The surface this minibinder covers on ZapA, a bacterial cell division protein, runs from the edge of a beta strand across the largely nonpolar faces of two helices, with charged residues around the rim. The binder meets it with an N-terminal loop and two helices of its own.

Target sequence: MNVRITIRGRQYTLRTDEPEEDLTAIAAYVDGKMAELSRSSFDEYTIALLAALNIAQEFHRFRKQMSERLEGVDREMAAISAILEAALPEEALGDDLLPVSDDDLGDPDTEQ

Starting binder: MAIELIPDPGDSPKMQIVLAFAFLVADLFYRYQKIFANDGKAPEEELEELEELEEEAEEGYDEVQEELEEALADNAANN

Computed backbone of the complex, before any changes:
């Protein structure tokens, strides 16, 4: 599928099998990064380079943050497993346990 | 399939290369956000594609960084 997008007032064609709405969001993200940097005195090529590296930096930070959160969940699950082995029915609702969402807590609606 | 920037005869080849890399990394970022929002779950085929895109992005980082250093030097010379 070919999708036309606009970056800094110039039209480009992207080819992908991803949904068009996703491409539009990705293009808006890239355009927004360049627009933020356009306040500088740099030319458009330098702005594009800066934007690309800034996006890469944001991606790297997000990936690292996601990895750190997953490590924290693993530690909590290990701690919960140890407590359950010690025969404590004390459970924090995690991803692998009953979710803390209303769906999981829908049972308490009848308490009152 | 990865996002491909189709070359336009009127555009600078250098600009097209930089934008192609920007879209590659933004696509990676977008895909990771979707996976994280879906509790880290994704089809095996999608995870394999992510690995391929990450390898491609790794190659592009050094090239873009070198181009930026060159562009910044040129801008300093003009100022």
């Amino acid at each position: 599928m070919n999708v036309r997008i606009t970056i800094r007032g110039r039209q480009y064609t992207l080819r992908t099998d991803e949904p068009e709405e996703d491409l539009t969001a990705i293009a808006a993200y890239v355009d927004g990064k360049m627009a933020e940097l356009s306040r500088s005195s740099f030319d458009e090529y330098t702005i594009a380079l800066l934007a690309a590296l800034n996006i890469a930096q944001e991606f790297h930070r997000f990936r690292k943050q996601m990895s750190e959160r997953l490590e924290g969940v693993d530690r909590e699950m290990a701690a919960i497993s140890a407590i359950l082995e010690a025969a404590l029915p004390e459970e924090a609702l995690g991803d692998d346990l009953l979710p803390v969402s209303d769906d999981d807590l829908g049972d308490p609606d009848t308490e009152q | 399939m990865a996002i491909e920037l189709i070359p336009d005869p009127g555009d600078s080849p250098k600009m097209q290369i930089v934008l192609a890399f920007a879209f590659l990394v933004a696509d990676l970022f977008y895909r990771y956000q979707k996976i994280f929002a879906n509790d880290g779950k994704a089809p095996e085929e999608e995870l394999e594609e992510l690995e391929e895109l990450e390898e491609e992005a790794e190659e592009g980082y050094d090239e873009v960084q070198e181009e930026l250093e060159e562009a910044l030097a040129d801008n300093a010379a003009n100022n």

All structures and binding changes here come from computation, and none was measured at the bench. Each design makes one or more swaps in the binder and is compared with the parent sequence, the best so far, which changes only when a design beats it.

## Design 1

True or false: the I3->A/E4->R variant would outperform the parent sequence in binding ZapA?

Prediction: False, the two would tie. In the binder's loop, alanine gives up most of isoleucine's contact with target L14, L23 and I26. Arginine loses the salt bridge to target R15 but keeps the backbone hydrogen bond, which may help hold the loop in place.

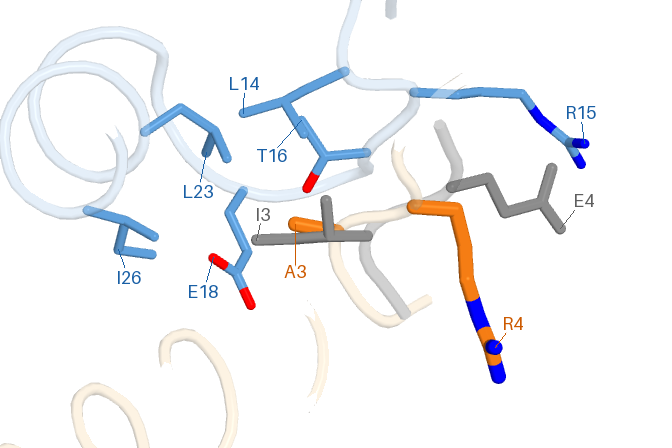
I3->A/E4->R near target L14, R15, L23 and I26, with old side chains gray, new ones orange and target residues blue. Here and below, any dashes link polar atoms that lie close in one sampled model; some don't hold up in repeat predictions, and the text doesn't count them.

## Design 2

After V64->A/N75->D, how well does this binder bind?

Prediction: Probably about as well as before. On the binder's second helix, alanine still reaches target L53 but no longer L49, while aspartate loses target F42 and a hydrogen bond to T46. These contacts appear dispensable.

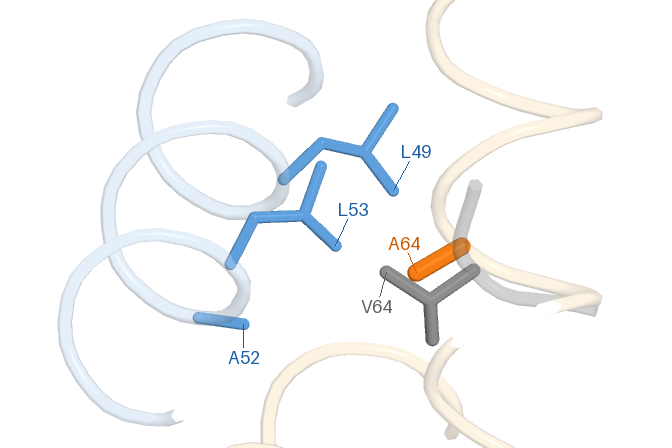
V64->A beside target L49, A52 and L53.

## Design 3

Up, down, or flat: binding after Y61->E?

Prediction: Flat. The second-helix tyrosine rests against target A56, whereas glutamate hydrogen bonds to target H60. One interaction may compensate for the other, or neither may matter much.

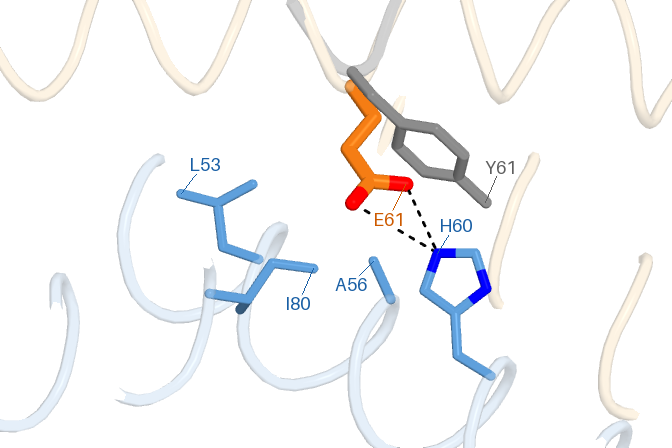
Y61->E near target L53, A56 and H60, with the old binder overlaid on the new pose.

## Design 4

Does the Y61->L variant retain, exceed, or fall short of the parent sequence's binding?

Prediction: Retains it. Leucine only grazes target L53 and A56 and offers no replacement hydrogen bond, suggesting that little depends on this side chain.

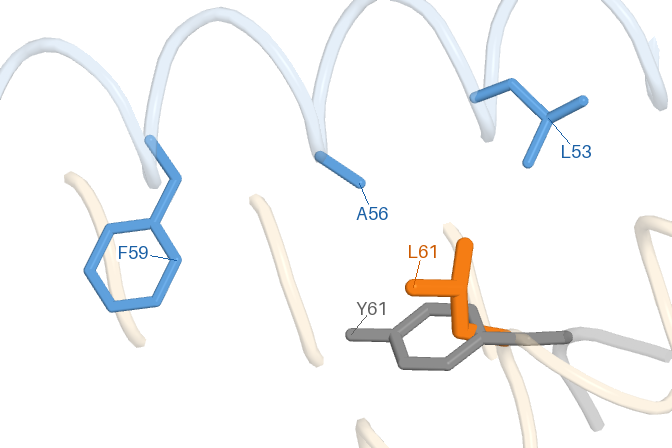
Y61->L with target L53, A56 and F59.

## Design 5

Would D8->T/F29->I likely compromise the binder's hold on the target?

Prediction: Unlikely; the hold probably stays the same. Binder loop position 8 has little target contact either way. On the first helix, isoleucine keeps target Y29 and F59 while losing E58 and F62, and that nonpolar contact seems sufficient.

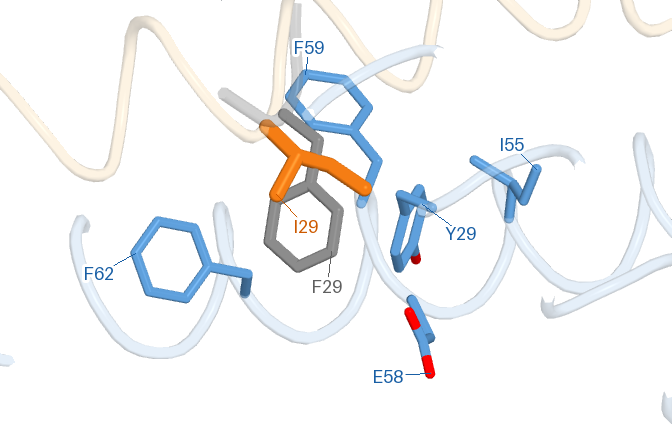
F29->I among target Y29, E58, F59 and F62.

## Design 6

True or false: the F23->D variant would bind better than the parent sequence?

Prediction: False, it would do far worse. From the first helix, F23 fills a hydrophobic pocket lined by target I5, I7, L14, A27 and V30. The aspartate variant cannot be placed reliably on the target, plausibly because it would leave a cavity and bury an unpaired charge.

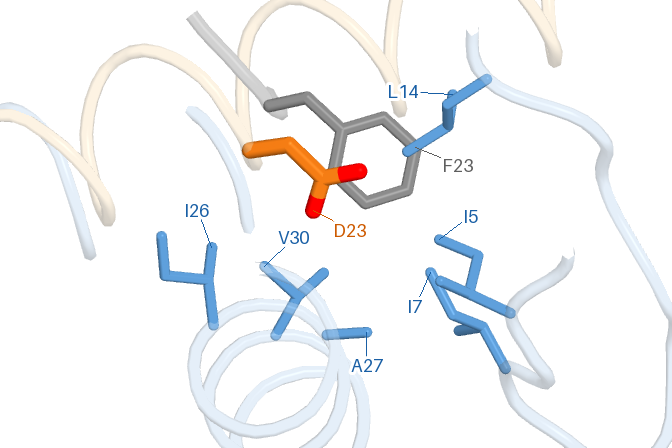
F23->D with target I5, I7, L14, A27 and V30.

## Design 7

How well does the binder bind after I6->Q?

Prediction: Probably much as before. Glutamine loses isoleucine's contact with target R15 but still lies against T13. The loop's backbone hydrogen bond to target T13 also survives, as suits an interaction that needs no particular side chain.

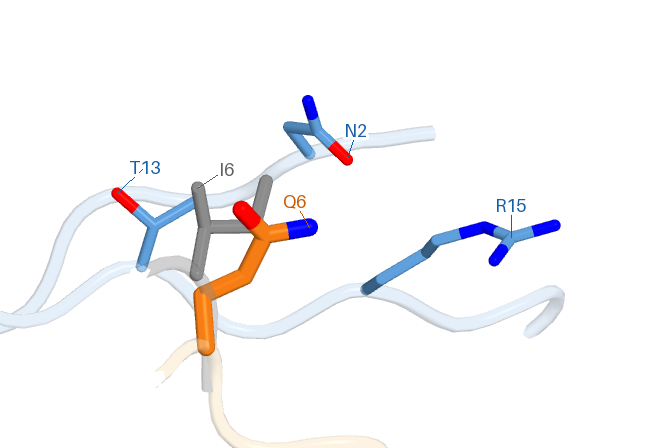
I6->Q beside target N2, T13 and R15.

## Design 8

Is binding up, down, or flat after I6->D/V25->I?

Prediction: Flat. Aspartate preserves the loop's backbone bond and its contacts with target T13 and R15. On the first helix, isoleucine meets target I55, A56 and F59 just as valine does, with no evident benefit from the extra carbon.

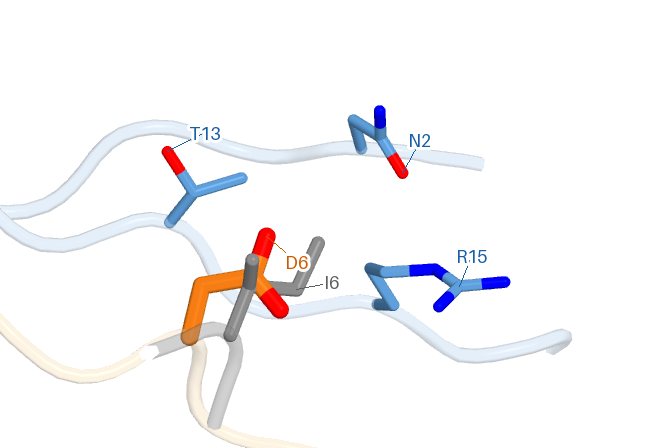
I6->D next to target N2, T13 and R15.

## Design 9

Does F21->G/K34->I retain, exceed, or fall short of the parent sequence's binding?

Prediction: Falls far short of it. The first helix loses both the ring that touches target A52 and the salt bridge to target D22. Glycine may also destabilize the helix, but neither swap is tested alone, so the cost cannot be divided between them.

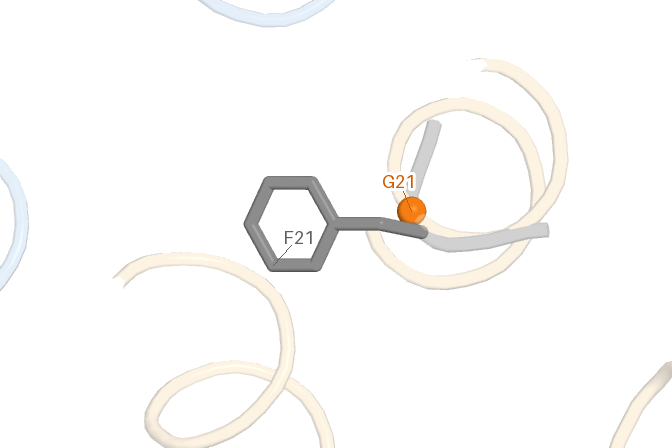
F21->G with the old binder overlaid on the new pose and no target residue near enough to draw.

## Design 10

Is L72->I likely to weaken the binder's hold?

Prediction: Unlikely; it probably stays the same. Near the end of the second helix, leucine touches target F42, while isoleucine is modelled against target A87. The tie suggests that neither pairing is decisive.

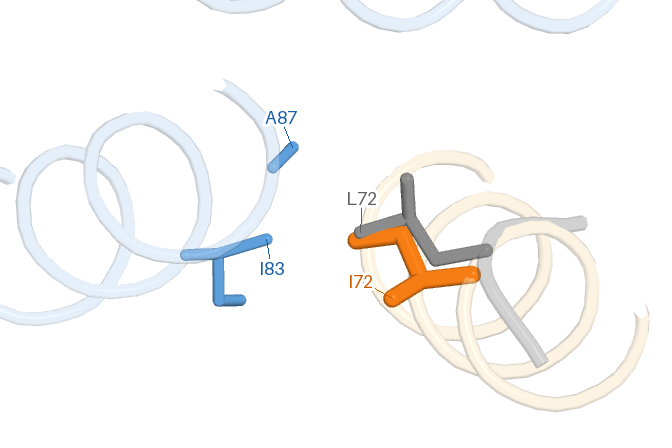
L72->I near target I83 and A87, with the old binder overlaid on the new pose.

## Design 11

True or false: D11->L/R31->W would outperform the parent sequence?

Prediction: False, it would underperform. Loop residue D11 and first-helix R31 form salt bridges with target R10 and E18, respectively. Leucine instead leans on target R10 and Y12, and tryptophan hydrogen bonds to E18. These seem poorer substitutes for paired charges, though either swap could be responsible.

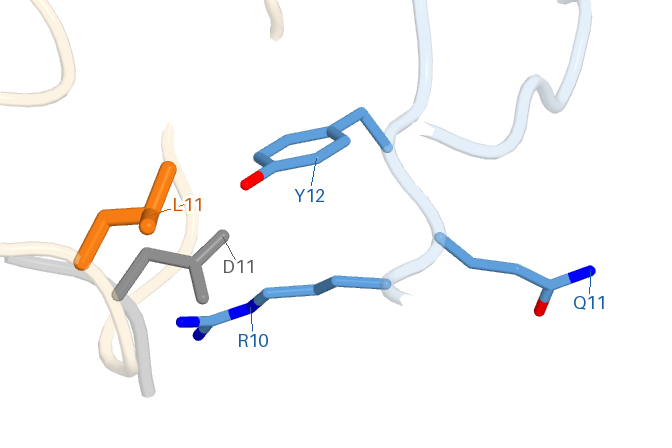
D11->L beside target R10, Q11 and Y12.

## Design 12

After F29->I alone, how well does this binder bind?

Prediction: Probably about as well as before. As in design 5, isoleucine stays against target Y29 and F59 and lets go of E58 and F62. An aromatic ring appears optional here.

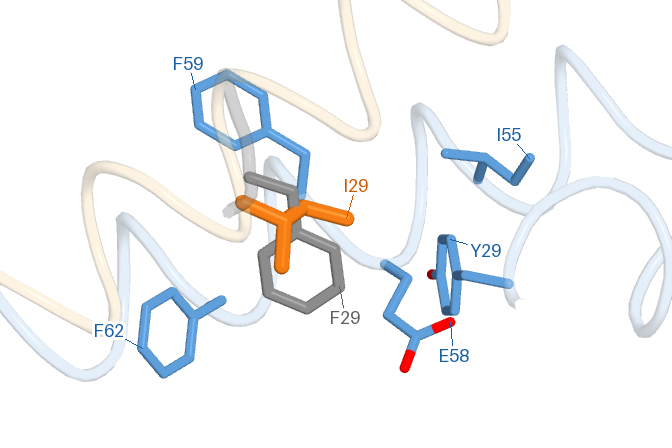
F29->I facing target Y29, I55, F59 and F62.

## Design 13

Up, down, or flat: binding after A22->L?

Prediction: Down. The first-helix alanine sits against target A52, and leucine also reaches V30 and A51. However, binder F23, A26 and D27 lose contact with target A27, Y29 and I26, respectively, suggesting that the added bulk wedges the helix away.

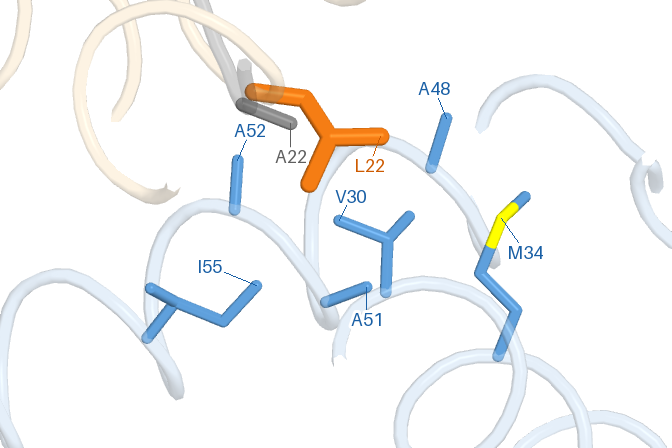
A22->L among target V30, M34, A51 and A52.

## Design 14

Does N75->D alone retain, exceed, or fall short of the parent sequence's binding?

Prediction: Retains it. Aspartate drops the hydrogen bond to target T46 and only brushes F42. In agreement with design 2, this end of the second helix seems to contribute little.

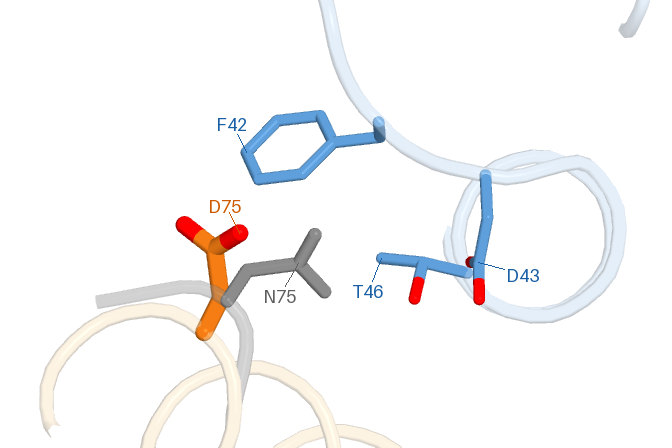
N75->D near target F42, D43 and T46.

## Design 15

Would M1->S likely compromise the binder's hold on the target?

Prediction: Unlikely; the hold would probably tighten greatly. At the binder's N-terminus, methionine lies along target R15, T16 and D17, with a backbone hydrogen bond to D17. Serine confines itself to D17, still hydrogen bonded, while binder F23 gains contact with target I26 and binder E54 with target F59. A small polar residue may suit this polar edge and let the binder settle, though the contacts hardly explain so large a gain. M1->S joins the parent sequence.

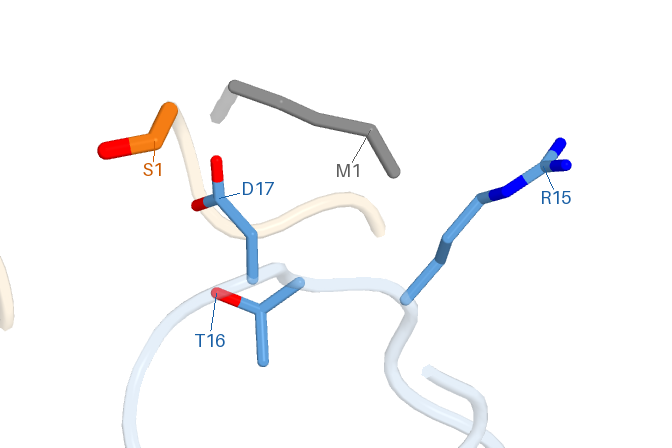
M1->S beside target R15, T16 and D17.

## Design 16

True or false: F36->D/E67->L would outperform the new parent sequence?

Prediction: True, it would outperform it. At the end of the first helix, aspartate keeps phenylalanine's contacts with target F62 and M66 and turns the one with R69 into a salt bridge. On the second helix, leucine loses glutamate's hydrogen bond to target Y45 and only skims Y45 and L49. The charge pairing may help, but neither swap is isolated. Both are carried forward.

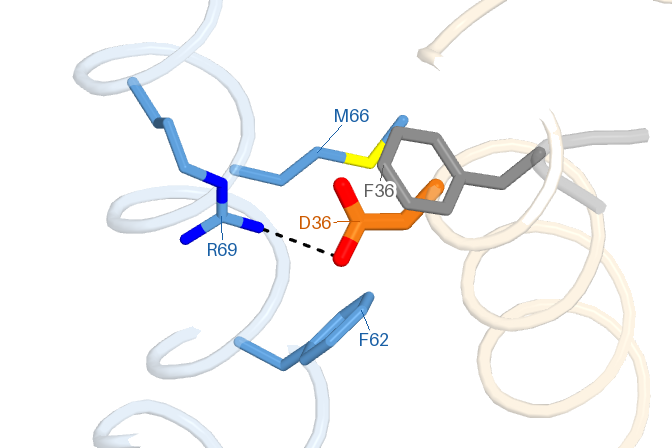
F36->D with target F62, M66 and R69.

## Design 17

How well does the binder bind after D36->E/E54->A?

Prediction: Probably as well as before. Glutamate still touches target F62 and M66 but lacks the salt bridge to R69, and the second-helix alanine gives up one to target R63 and most contact with F59. Neither bridge looks essential, which cautions against crediting the previous gain to the R69 pairing.

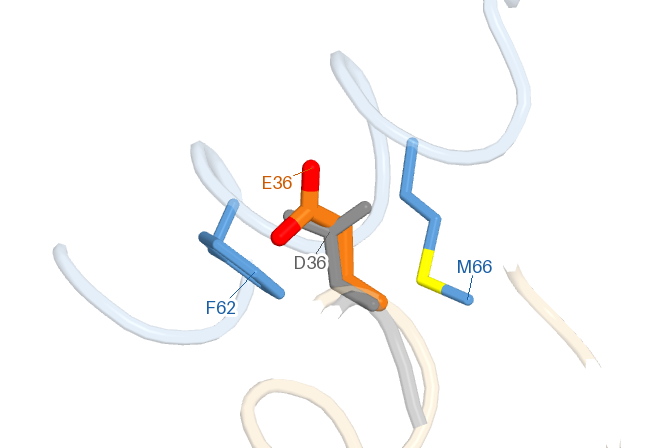
D36->E near target F62 and M66, with the old binder overlaid on the new pose.

## Design 18

Is binding up, down, or flat after L5->K?

Prediction: Down. Lysine reaches from the loop to target Y12 and L14 as leucine does, but binder F23 loses contact with target I26. The likely cost is a charge brought beside a hydrophobic patch.

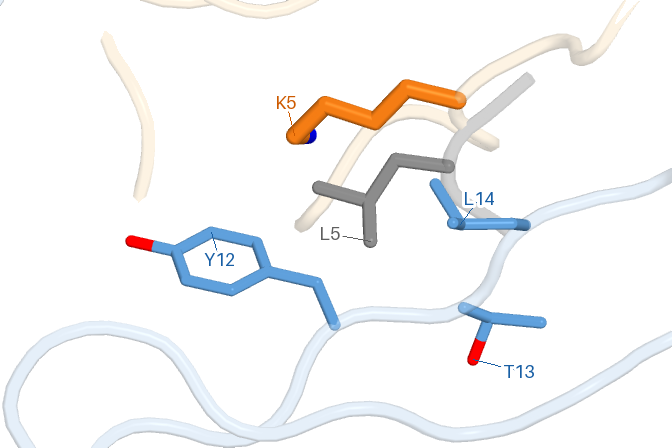
L5->K against target Y12, T13 and L14.

## Design 19

Does F29->D retain, exceed, or fall short of the parent sequence's binding?

Prediction: Falls short of it. Aspartate keeps target F59 but loses Y29, E58 and F62. Since isoleucine is tolerated here, the trouble is probably a short, charged side chain among aromatic rings and near the acidic target E58.

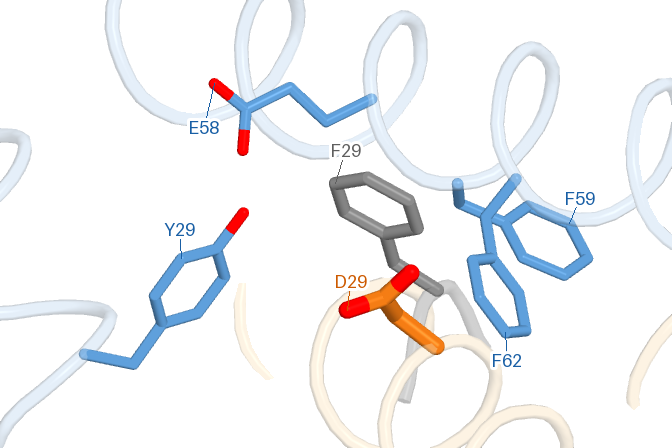
F29->D among target Y29, E58, F59 and F62.

## Which design ranks highest?

Design 16, carrying M1->S/F36->D/E67->L, is predicted to bind far better than the starting binder, and its interface is modelled with confidence.

Final binder: SAIELIPDPGDSPKMQIVLAFAFLVADLFYRYQKIDANDGKAPEEELEELEELEEEAEEGYDEVQELLEEALADNAANN

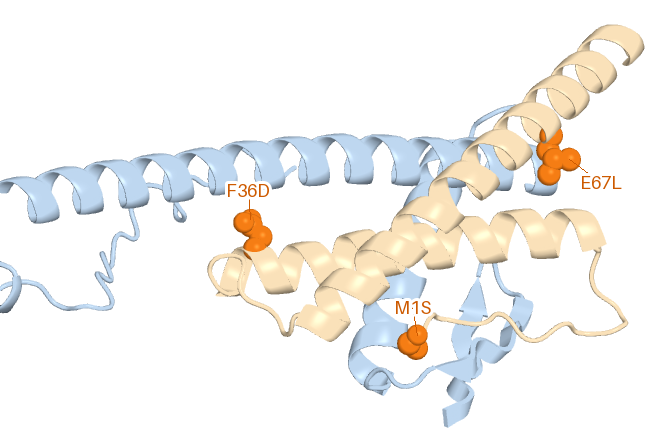
The whole final complex, with the target pale blue, the binder pale orange and side chains that differ from the start as orange spheres.

## What does ZapA want from a binder?

The predictions favor a hydrophobic center: a large nonpolar side chain at binder position 23 for the pocket around target L14 and V30, leucine at 5 against target Y12 and L14, and phenylalanine or isoleucine at 29 against target Y29 and F59. They disfavor the charges tried at all three, as well as extra bulk at binder position 22, where alanine fits.

At the edges, they favor serine over methionine at binder position 1, and binder D36 and L67 taken together. They also favor keeping binder F21 and K34, and D11 and R31, though that evidence comes only from paired swaps. Binder positions 3, 4 and 6 accept the changes tried, with the backbone bonds to the target strand intact, and second-helix positions 54, 61, 64, 72 and 75 appear similarly forgiving.